# Mutating a nanobody against a DUF1330 domain protein

The surface this nanobody covers consists of one flank of a helix, the neighbouring strands and a few loop residues. It belongs to a DUF1330 domain-containing protein from Pseudomonadota, and the sequence used may be just one domain of it.

Target: MTAYLIVYRETPVTDPEAIAEYSRRNQENAPASQAQFSVVPRVVYGKAEGLEGPTPDGVVMLEFPTVEAARGWYESEAYQQAIPFRLKAAKWRVVLVEGLG

Starting nanobody: QVQLVESGGGLVQAGGSLRLSCAASGYIDGINAMGWFRQAPGKEREGVAAMYLFFGVTLYADSVKGRFTISRDKGKNTVYLQMDSLKPEDTATYYCAARLLASRGGLYDHWGQGTQVTVSS

A model of the two together, with the target as the first chain:
Amino acid sequence: MTAYLIVYRETPVTDPEAIAEYSRRNQENAPASQAQFSVVPRVVYGKAEGLEGPTPDGVVMLEFPTVEAARGWYESEAYQQAIPFRLKAAKWRVVLVEGLG
Amino acid sequence: QVQLVESGGGLVQAGGSLRLSCAASGYIDGINAMGWFRQAPGKEREGVAAMYLFFGVTLYADSVKGRFTISRDKGKNTVYLQMDSLKPEDTATYYCAARLLASRGGLYDHWGQGTQVTVSS
Repeated sequence: MTAYLIVYRETPVTDPEAIAEYSRRNQENAPASQAQFSVVPRVVYGKAEGLEGPTPDGVVMLEFPTVEAARGWYESEAYQQAIPFRLKAAKWRVVLVEGLG
Repeated sequence: QVQLVESGGGLVQAGGSLRLSCAASGYIDGINAMGWFRQAPGKEREGVAAMYLFFGVTLYADSVKGRFTISRDKGKNTVYLQMDSLKPEDTATYYCAARLLASRGGLYDHWGQGTQVTVSS
């Protein structure tokens, strides 16, 4: 079963230096993450419209071949070390959800 | 602040090639995506190619697929647009643009000055 990790940035960024550090770490780790977890980005801060409720400031959707791959990426040492910078920069909601295929 | 400077434009005959460069400076660590846009006289500005730096994803307009290639110098702050098999229809001012991770989604908010590409028959 494919899995999706959906990230909602609920507020504007209030710490641009922190979000930059998060991005730098993720860019450095991306080749290894793609090789190990088969992550496929499907949405990366595309234009969003809040049809019900407030529009999130940004949305990322990542596809994985399995829930285990998605959880493994999220729980990886490299990603876990990046998370504090992301959390410092804005308010977030992160959901791991099973897909149909 | 991010500053973007394009170079490499010029006059070329149809079928020829050009390579555009976009040098980024300033607050570059926060750049999420870089793209190339173009605007011909009397037309709306259109996206040509984009690169999402976080995942290395590239996108192209249908009109340039197979002819244009966006690339990045790793470790450098420069993005390139290799333009092959140029057609008179490709004549336009080409702009480099960047979207910061801190910017609201969907918004390219930093733009270069543009470089002219003219393709003669």

Nothing here is measured in the lab: every structure is computed, and every outcome is a model's assessment of the interface. Residues are numbered sequentially along each chain, without an antibody numbering scheme. Each step adds mutations to the best design so far, the parent sequence, and is compared with it.

At the start, the binder's CDR1 rests on the target helix through Tyr27. CDR2 covers target Asn26, Pro41, Val44 and Leu62, while CDR3 reaches target Arg9, Val13, Tyr45 and Asp57.

## Step 1: Asp29Tyr/Leu101Ile/Gly105Thr

This variant is predicted to bind far more tightly and becomes the parent sequence. In CDR1, Asp29 only grazes target Ala20, whereas Tyr29 lies against Ala20 and Arg24 and hydrogen-bonds through its backbone to Ser23. In CDR3, Ile101 keeps the backbone bond to target Arg9 and the packing on Tyr45, though it leaves Ile19 and Ser23. Thr105 gives up the glycine's backbone bond to target Asp57. A ring covering the helix is the likeliest source of the gain, but the three mutations are not separated.

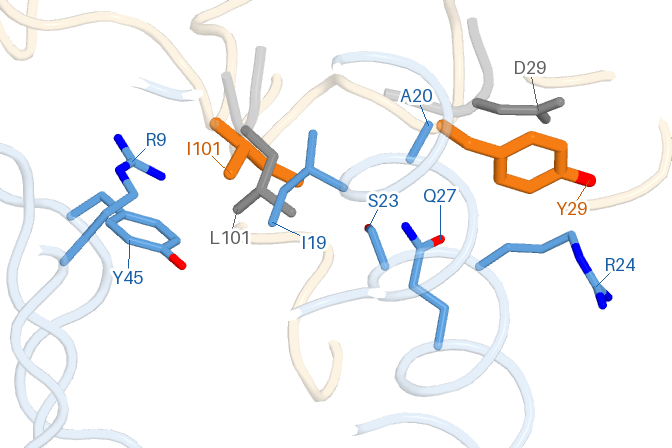
Leu101Ile and Asp29Tyr beside target Arg9, Ala20, Arg24 and Tyr45, with old side chains gray, new ones orange and target residues blue. Dashes in these pictures mark polar contacts in a single prediction; only those that persist from model to model count as bonds in the text.

## Step 2: Tyr27Phe/Tyr29Trp/Phe54Tyr/Gly106Tyr

These mutations rank about level with the parent sequence, which stays. Binder Phe27 loses the hydrogen bond to the target's Pro16 backbone but still covers Pro16 and Ala20. Trp29 extends to target Gln27, Tyr54 moves toward Gln27 and Ala30, and Tyr106 lies along target residues 45 to 47. Other aromatics seem acceptable in CDR1, and the extra contact brings no net benefit.

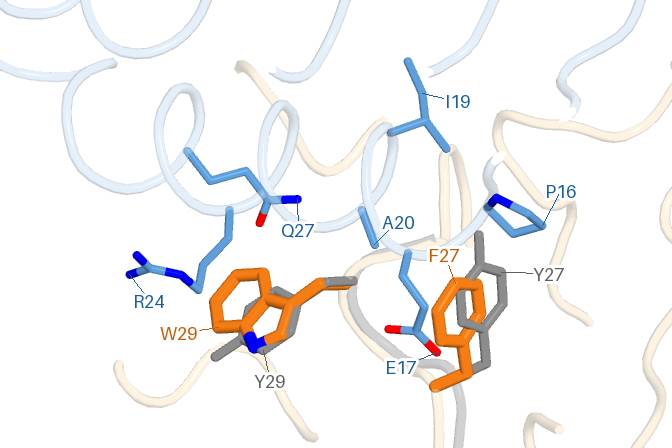
Tyr29Trp and Tyr27Phe beside target Pro16, Ala20, Arg24 and Gln27.

## Step 3: Leu53Phe/Phe55Tyr/Arg104Gly

The result is a poorer predicted binder and is dropped. In the parent sequence, CDR2's Phe55 sits among target Ala30, Gln34, Val39, Pro41 and Leu62. Tyr55 gains a hydrogen bond to target Trp73 but leaves Leu62, so a hydroxyl may fit this largely nonpolar site awkwardly. Gly104 also removes the salt bridge to target Asp57, while binder position 53 only brushes the target with either side chain.

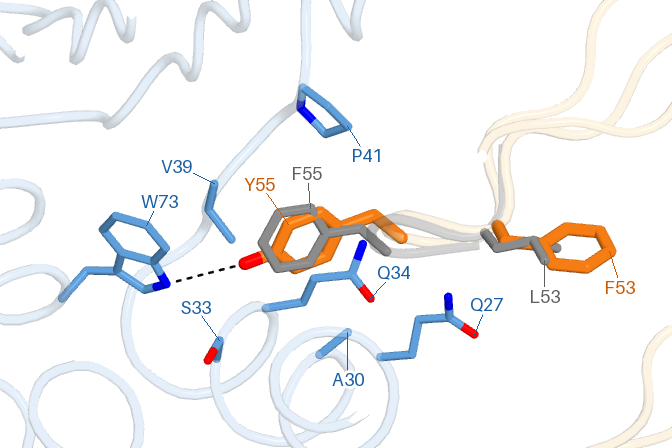
Phe55Tyr and Leu53Phe beside target Gln27, Gln34, Pro41 and Trp73.

## Step 4: Ile31Leu/Phe55Leu/Arg99Gly/Gly106Pro

Predicted binding is far weaker, and the variant is discarded. The model finds no reliable placement, so only the old contacts can guide us. Leu55 offers target Pro41 and Leu62 less surface than the ring does, and Gly99 removes the arginine that bonds to the target's Val44 backbone. Pro106 may also constrain CDR3.

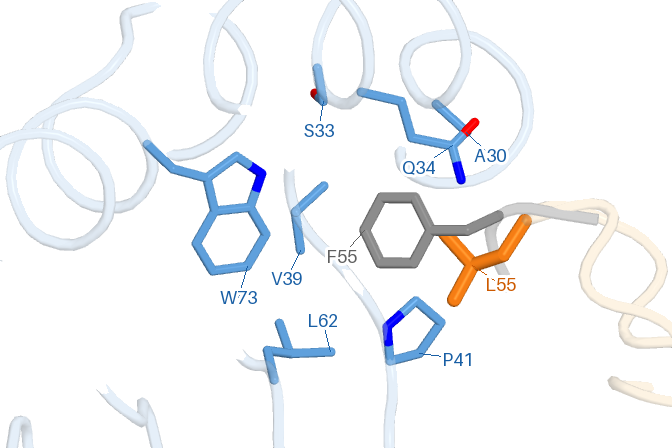
Phe55Leu laid onto the earlier pose, near target Ala30, Pro41 and Leu62.

## Step 5: Asn32Asp/Phe54Gly/Ala102Asp

This combination ranks far lower and is set aside. Binder Asp32 lacks the amide with which asparagine donates a hydrogen bond to the target's Val44 backbone. Gly54 gives up packing on target Ser23 and Asn26 for a backbone bond to Asn26, and Asp102 leaves target Val13. The pose shifts and binder Tyr27 comes off the helix, which may matter more than any local loss.

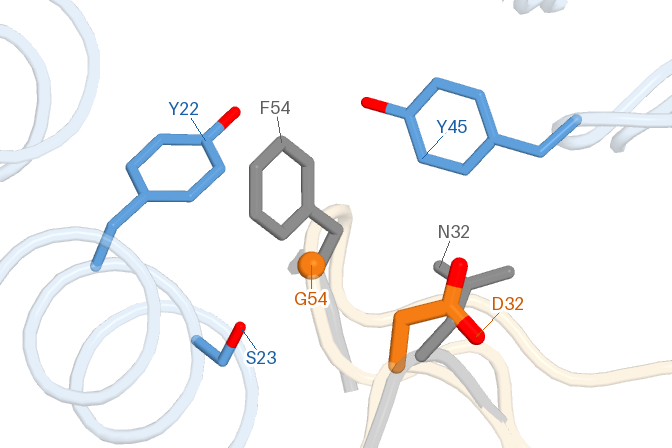
Phe54Gly and Asn32Asp near target Tyr22, Ser23 and Tyr45, with the old binder laid onto the new pose.

## Step 6: Tyr27Arg/Asn32Gln/Leu53Ala

The mutant is predicted to bind much worse and goes no further. Binder Arg27 merely skims target Glu17, replacing a ring that covers Pro16 and Ala20. That small nonpolar patch probably suits a flat ring better than a flexible, charged chain. Gln32 also loses the bond to target Val44, although Ala53 settles against target Gln27.

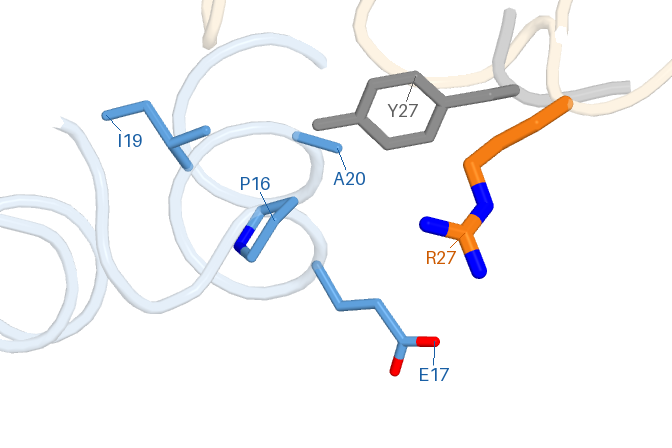
Tyr27Arg beside target Pro16, Glu17, Ile19 and Ala20.

## Step 7: Tyr27Ile/Tyr29Asp/Phe54Ile/Gly106Thr

This set is a far poorer predicted binder and is not kept. No convincing complex emerges. Both CDR1 rings that cover target Ala20 are gone, as is the CDR2 ring on target Ser23 and Asn26, so the binder plausibly loses its hold on the helix.

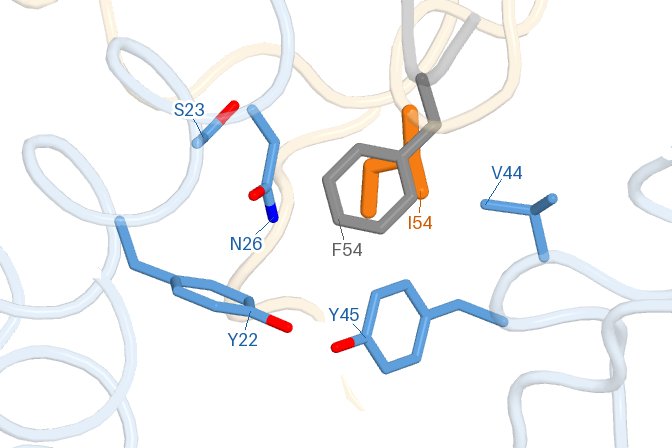
Phe54Ile laid onto the earlier pose, near target Tyr22, Ser23 and Asn26.

## Step 8: Tyr29Pro/Leu53Phe/Phe55His

The ranking falls sharply, so the parent sequence stands. Binder Pro29 touches target Pro16 instead of Ala20 and Arg24, and the neighbouring Tyr27 loses its hydrogen bond. His55, smaller and more polar than phenylalanine, retains only target Pro41. Both the helix contact and the strand contact thin out, which probably explains the fall.

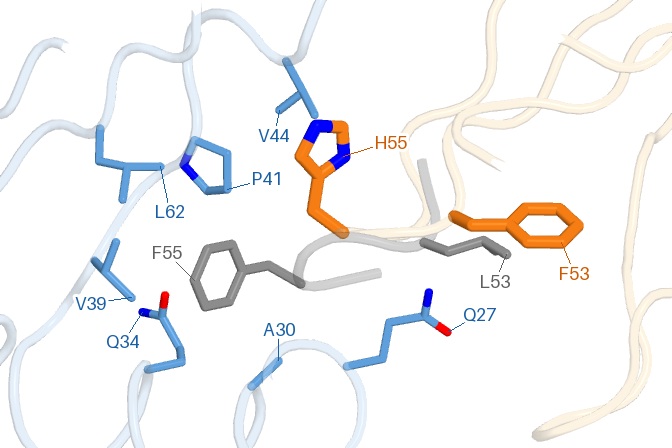
Phe55His and Leu53Phe beside target Gln27, Pro41, Val44 and Leu62.

## Step 9: Asn32Asp/Val57Leu/Thr105Gly

These mutations are predicted to bind more weakly and are left behind. Binder Asp32 again loses the bond to target Val44, while Leu57 rests on target Pro41 just as valine does. Restoring Gly105 does not restore its backbone bond to target Asp57. Contacts elsewhere are both gained and lost, leaving no clear cause.

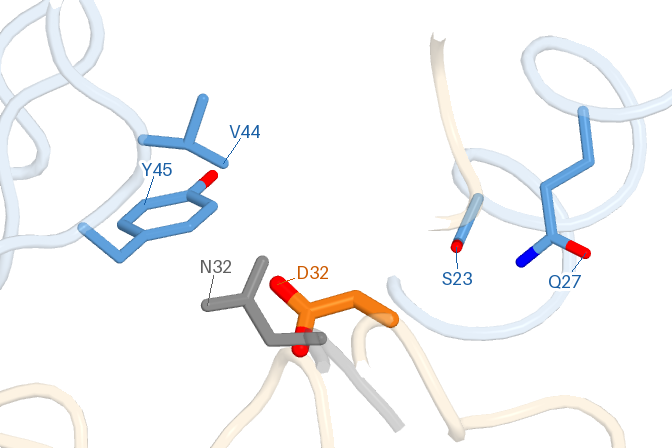
Asn32Asp beside target Ser23, Gln27, Val44 and Tyr45.

## Step 10: Phe54Leu/Phe55Ser/Arg99Ile

The design ranks far below the parent sequence and is abandoned. The model cannot dock it with confidence. Ser55 is too small and polar to cover target Pro41 and Leu62, and Ile99 has no side-chain donor for the target's Val44 backbone. Step 4 alters the same two binder positions, which casts suspicion on them without separating them.

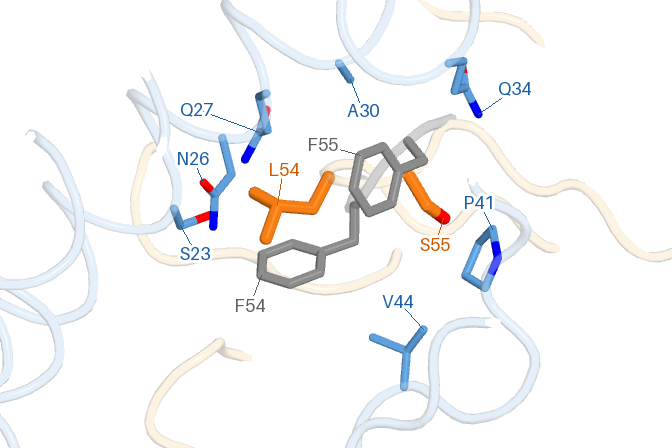
Phe54Leu and Phe55Ser laid onto the earlier pose, near target Asn26, Ala30 and Pro41.

## Step 11: Leu53His/Ile101Val/Ala102Val

Predicted binding is much worse here, and the parent sequence remains. Yet binder His53 meets target Gln27, Val101 keeps Arg9 and Tyr45 while adding Ile19, and Val102 stays on Val13. Binder Asn32 loses its bond to target Val44, but the contacts do not explain so large a drop.

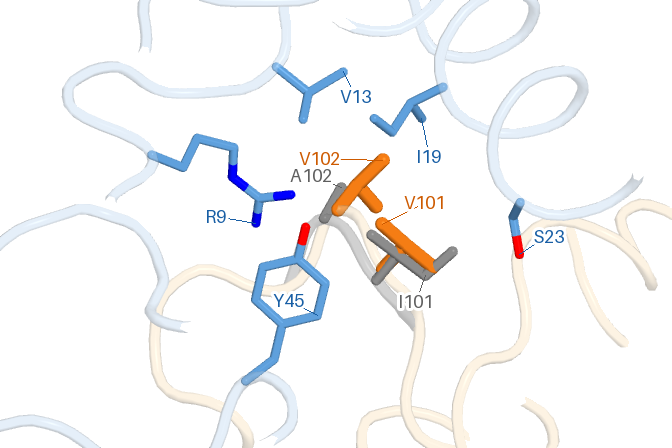
Ile101Val and Ala102Val beside target Arg9, Val13, Ile19 and Tyr45.

## Step 12: Phe54Gly/Gly56Asp/Val57Phe/Thr58Pro

This CDR2 variant is a better predicted binder and becomes the parent sequence. Binder Phe57 spans target Val40 and Pro41, where valine reaches only Pro41. Asp56 meets target Ala30, and Pro58 makes no lasting contact. Gly54 surrenders its packing, while binder Ile31 gains a backbone bond to target Gln27. Phe54Gly also appears in step 5, so its effect seems to depend on its company; here broader coverage of the strand may compensate.

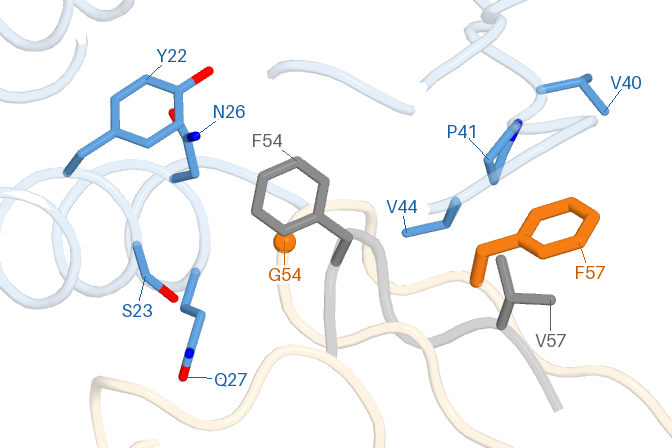
Phe54Gly and Val57Phe beside target Ser23, Asn26, Val40 and Pro41.

## Step 13: Asn32Asp/Asp56Leu/Arg99Lys/Ala102Asp

The new variant ranks far lower and is not carried forward. Binder Leu56 contacts target Asn26 and Trp73 instead of Ala30, and Phe57 slips off Val40. Lys99 bonds to the backbone of target Tyr45 instead of Val44, so keeping the charge does not preserve the geometry. Asp102 loses target Val13, and Asp32 remains marginal.

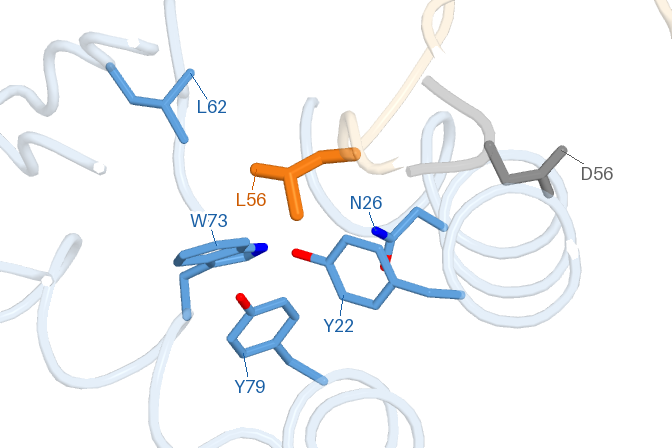
Asp56Leu near target Asn26, Leu62 and Trp73, with the old binder laid onto the new pose.

## Step 14: Asn32Asp/Ala102Asp/Leu107Glu/Tyr108Phe

This set is predicted to bind more tightly and takes over as the parent sequence. Binder Asp102 keeps target Val13 this time, Asp32 only grazes the target, and neither Glu107 nor Phe108 makes steady contact. The contacts do not account for the gain. Since both aspartates also occur in step 13, that decline may come from Asp56Leu or Arg99Lys, unless the mutations at 107 and 108 offset a cost here.

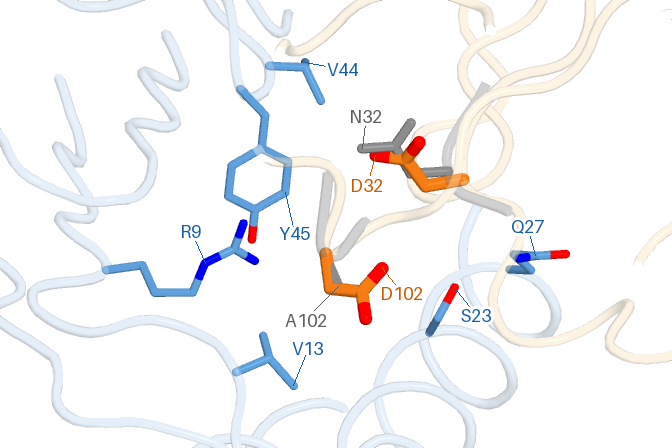
Ala102Asp and Asn32Asp beside target Arg9, Val13, Val44 and Tyr45.

## Step 15: Tyr29Arg/Arg104Val/Gly106Asp

The mutant is predicted to bind worse and is passed over. Binder Arg29 forms a salt bridge with target Glu17 but leaves Ala20, Ser23 and Arg24, and binder Tyr27 loses its helix contacts too. Asp106 gains a bond to the target's Lys47 backbone, while Val104 loses an already faint contact. Exposed polar interactions seem a poor trade for ring packing.

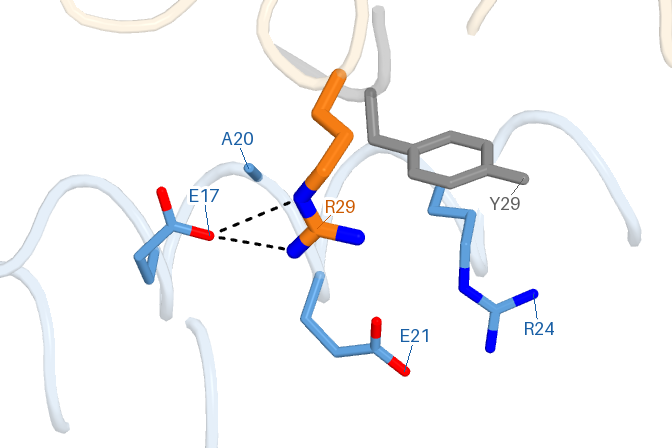
Tyr29Arg beside target Glu17, Ala20, Glu21 and Arg24.

## Step 16: Tyr52Val/Phe55Tyr/Ser103Glu/Thr105Asp

These mutations rank lower, leaving the parent sequence in place. Binder Val52 still touches target Val44, and Tyr55 keeps Pro41, Val44 and Leu62 while adding a backbone bond to Gln34. Glu103 and Asp105 form no salt bridges with nearby target Arg9 and Lys47. The contacts show no obvious loss, though the smaller side chain at 52 or the hydroxyl at 55 could contribute.

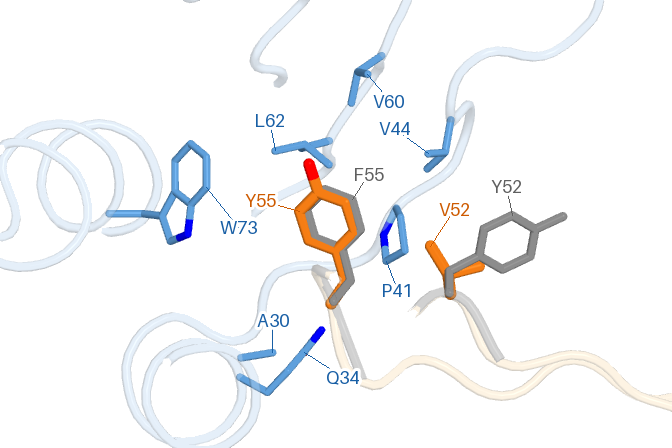
Phe55Tyr and Tyr52Val beside target Gln34, Pro41, Val44 and Leu62.

## What this target wants from a binder

The best design carries the mutations of steps 1, 12 and 14. It ranks far above the start, with a confidently predicted interface.

Final nanobody: QVQLVESGGGLVQAGGSLRLSCAASGYIYGIDAMGWFRQAPGKEREGVAAMYLGFDFPLYADSVKGRFTISRDKGKNTVYLQMDSLKPEDTATYYCAARLIDSRTGEFDHWGQGTQVTVSS

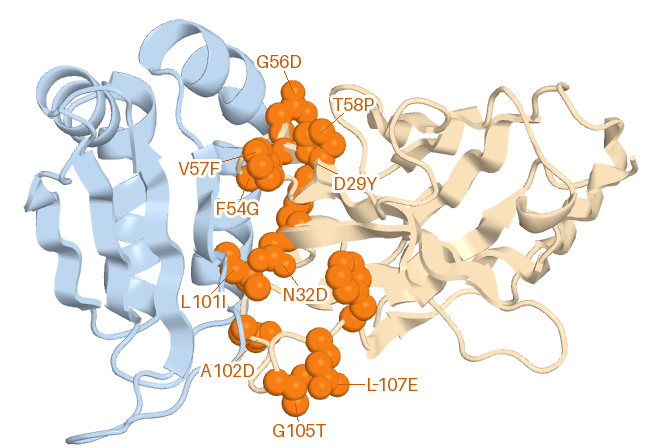
The final complex, with the target pale blue, the binder pale orange and side chains that differ from the start as orange spheres.

The predictions favor aromatic rings on two patches. Binder positions 27 and 29 cover the target helix at Pro16, Ala20 and Arg24, with tyrosines or, about equally, phenylalanine and tryptophan. Binder Tyr52, Phe55 and Phe57 cover target Val40, Pro41, Val44 and Leu62. In CDR3, the favored designs keep Arg99 bonded to the target's Val44 backbone and a leucine or isoleucine at 101, against target Arg9 and Tyr45. Target Gln27 adds hydrogen bonds with binder Ile31 and framework Arg72.

The predictions argue against non-aromatic residues at binder positions 27 and 29, and against replacing Phe55 or Arg99, since every step doing so ranks lower. The mutations always come in groups, so these preferences are inferences, and Gly54, Asp32 and Asp102 appear in both higher- and lower-ranking designs. A new salt bridge or hydrogen bond is not expected to make up for lost packing on either patch.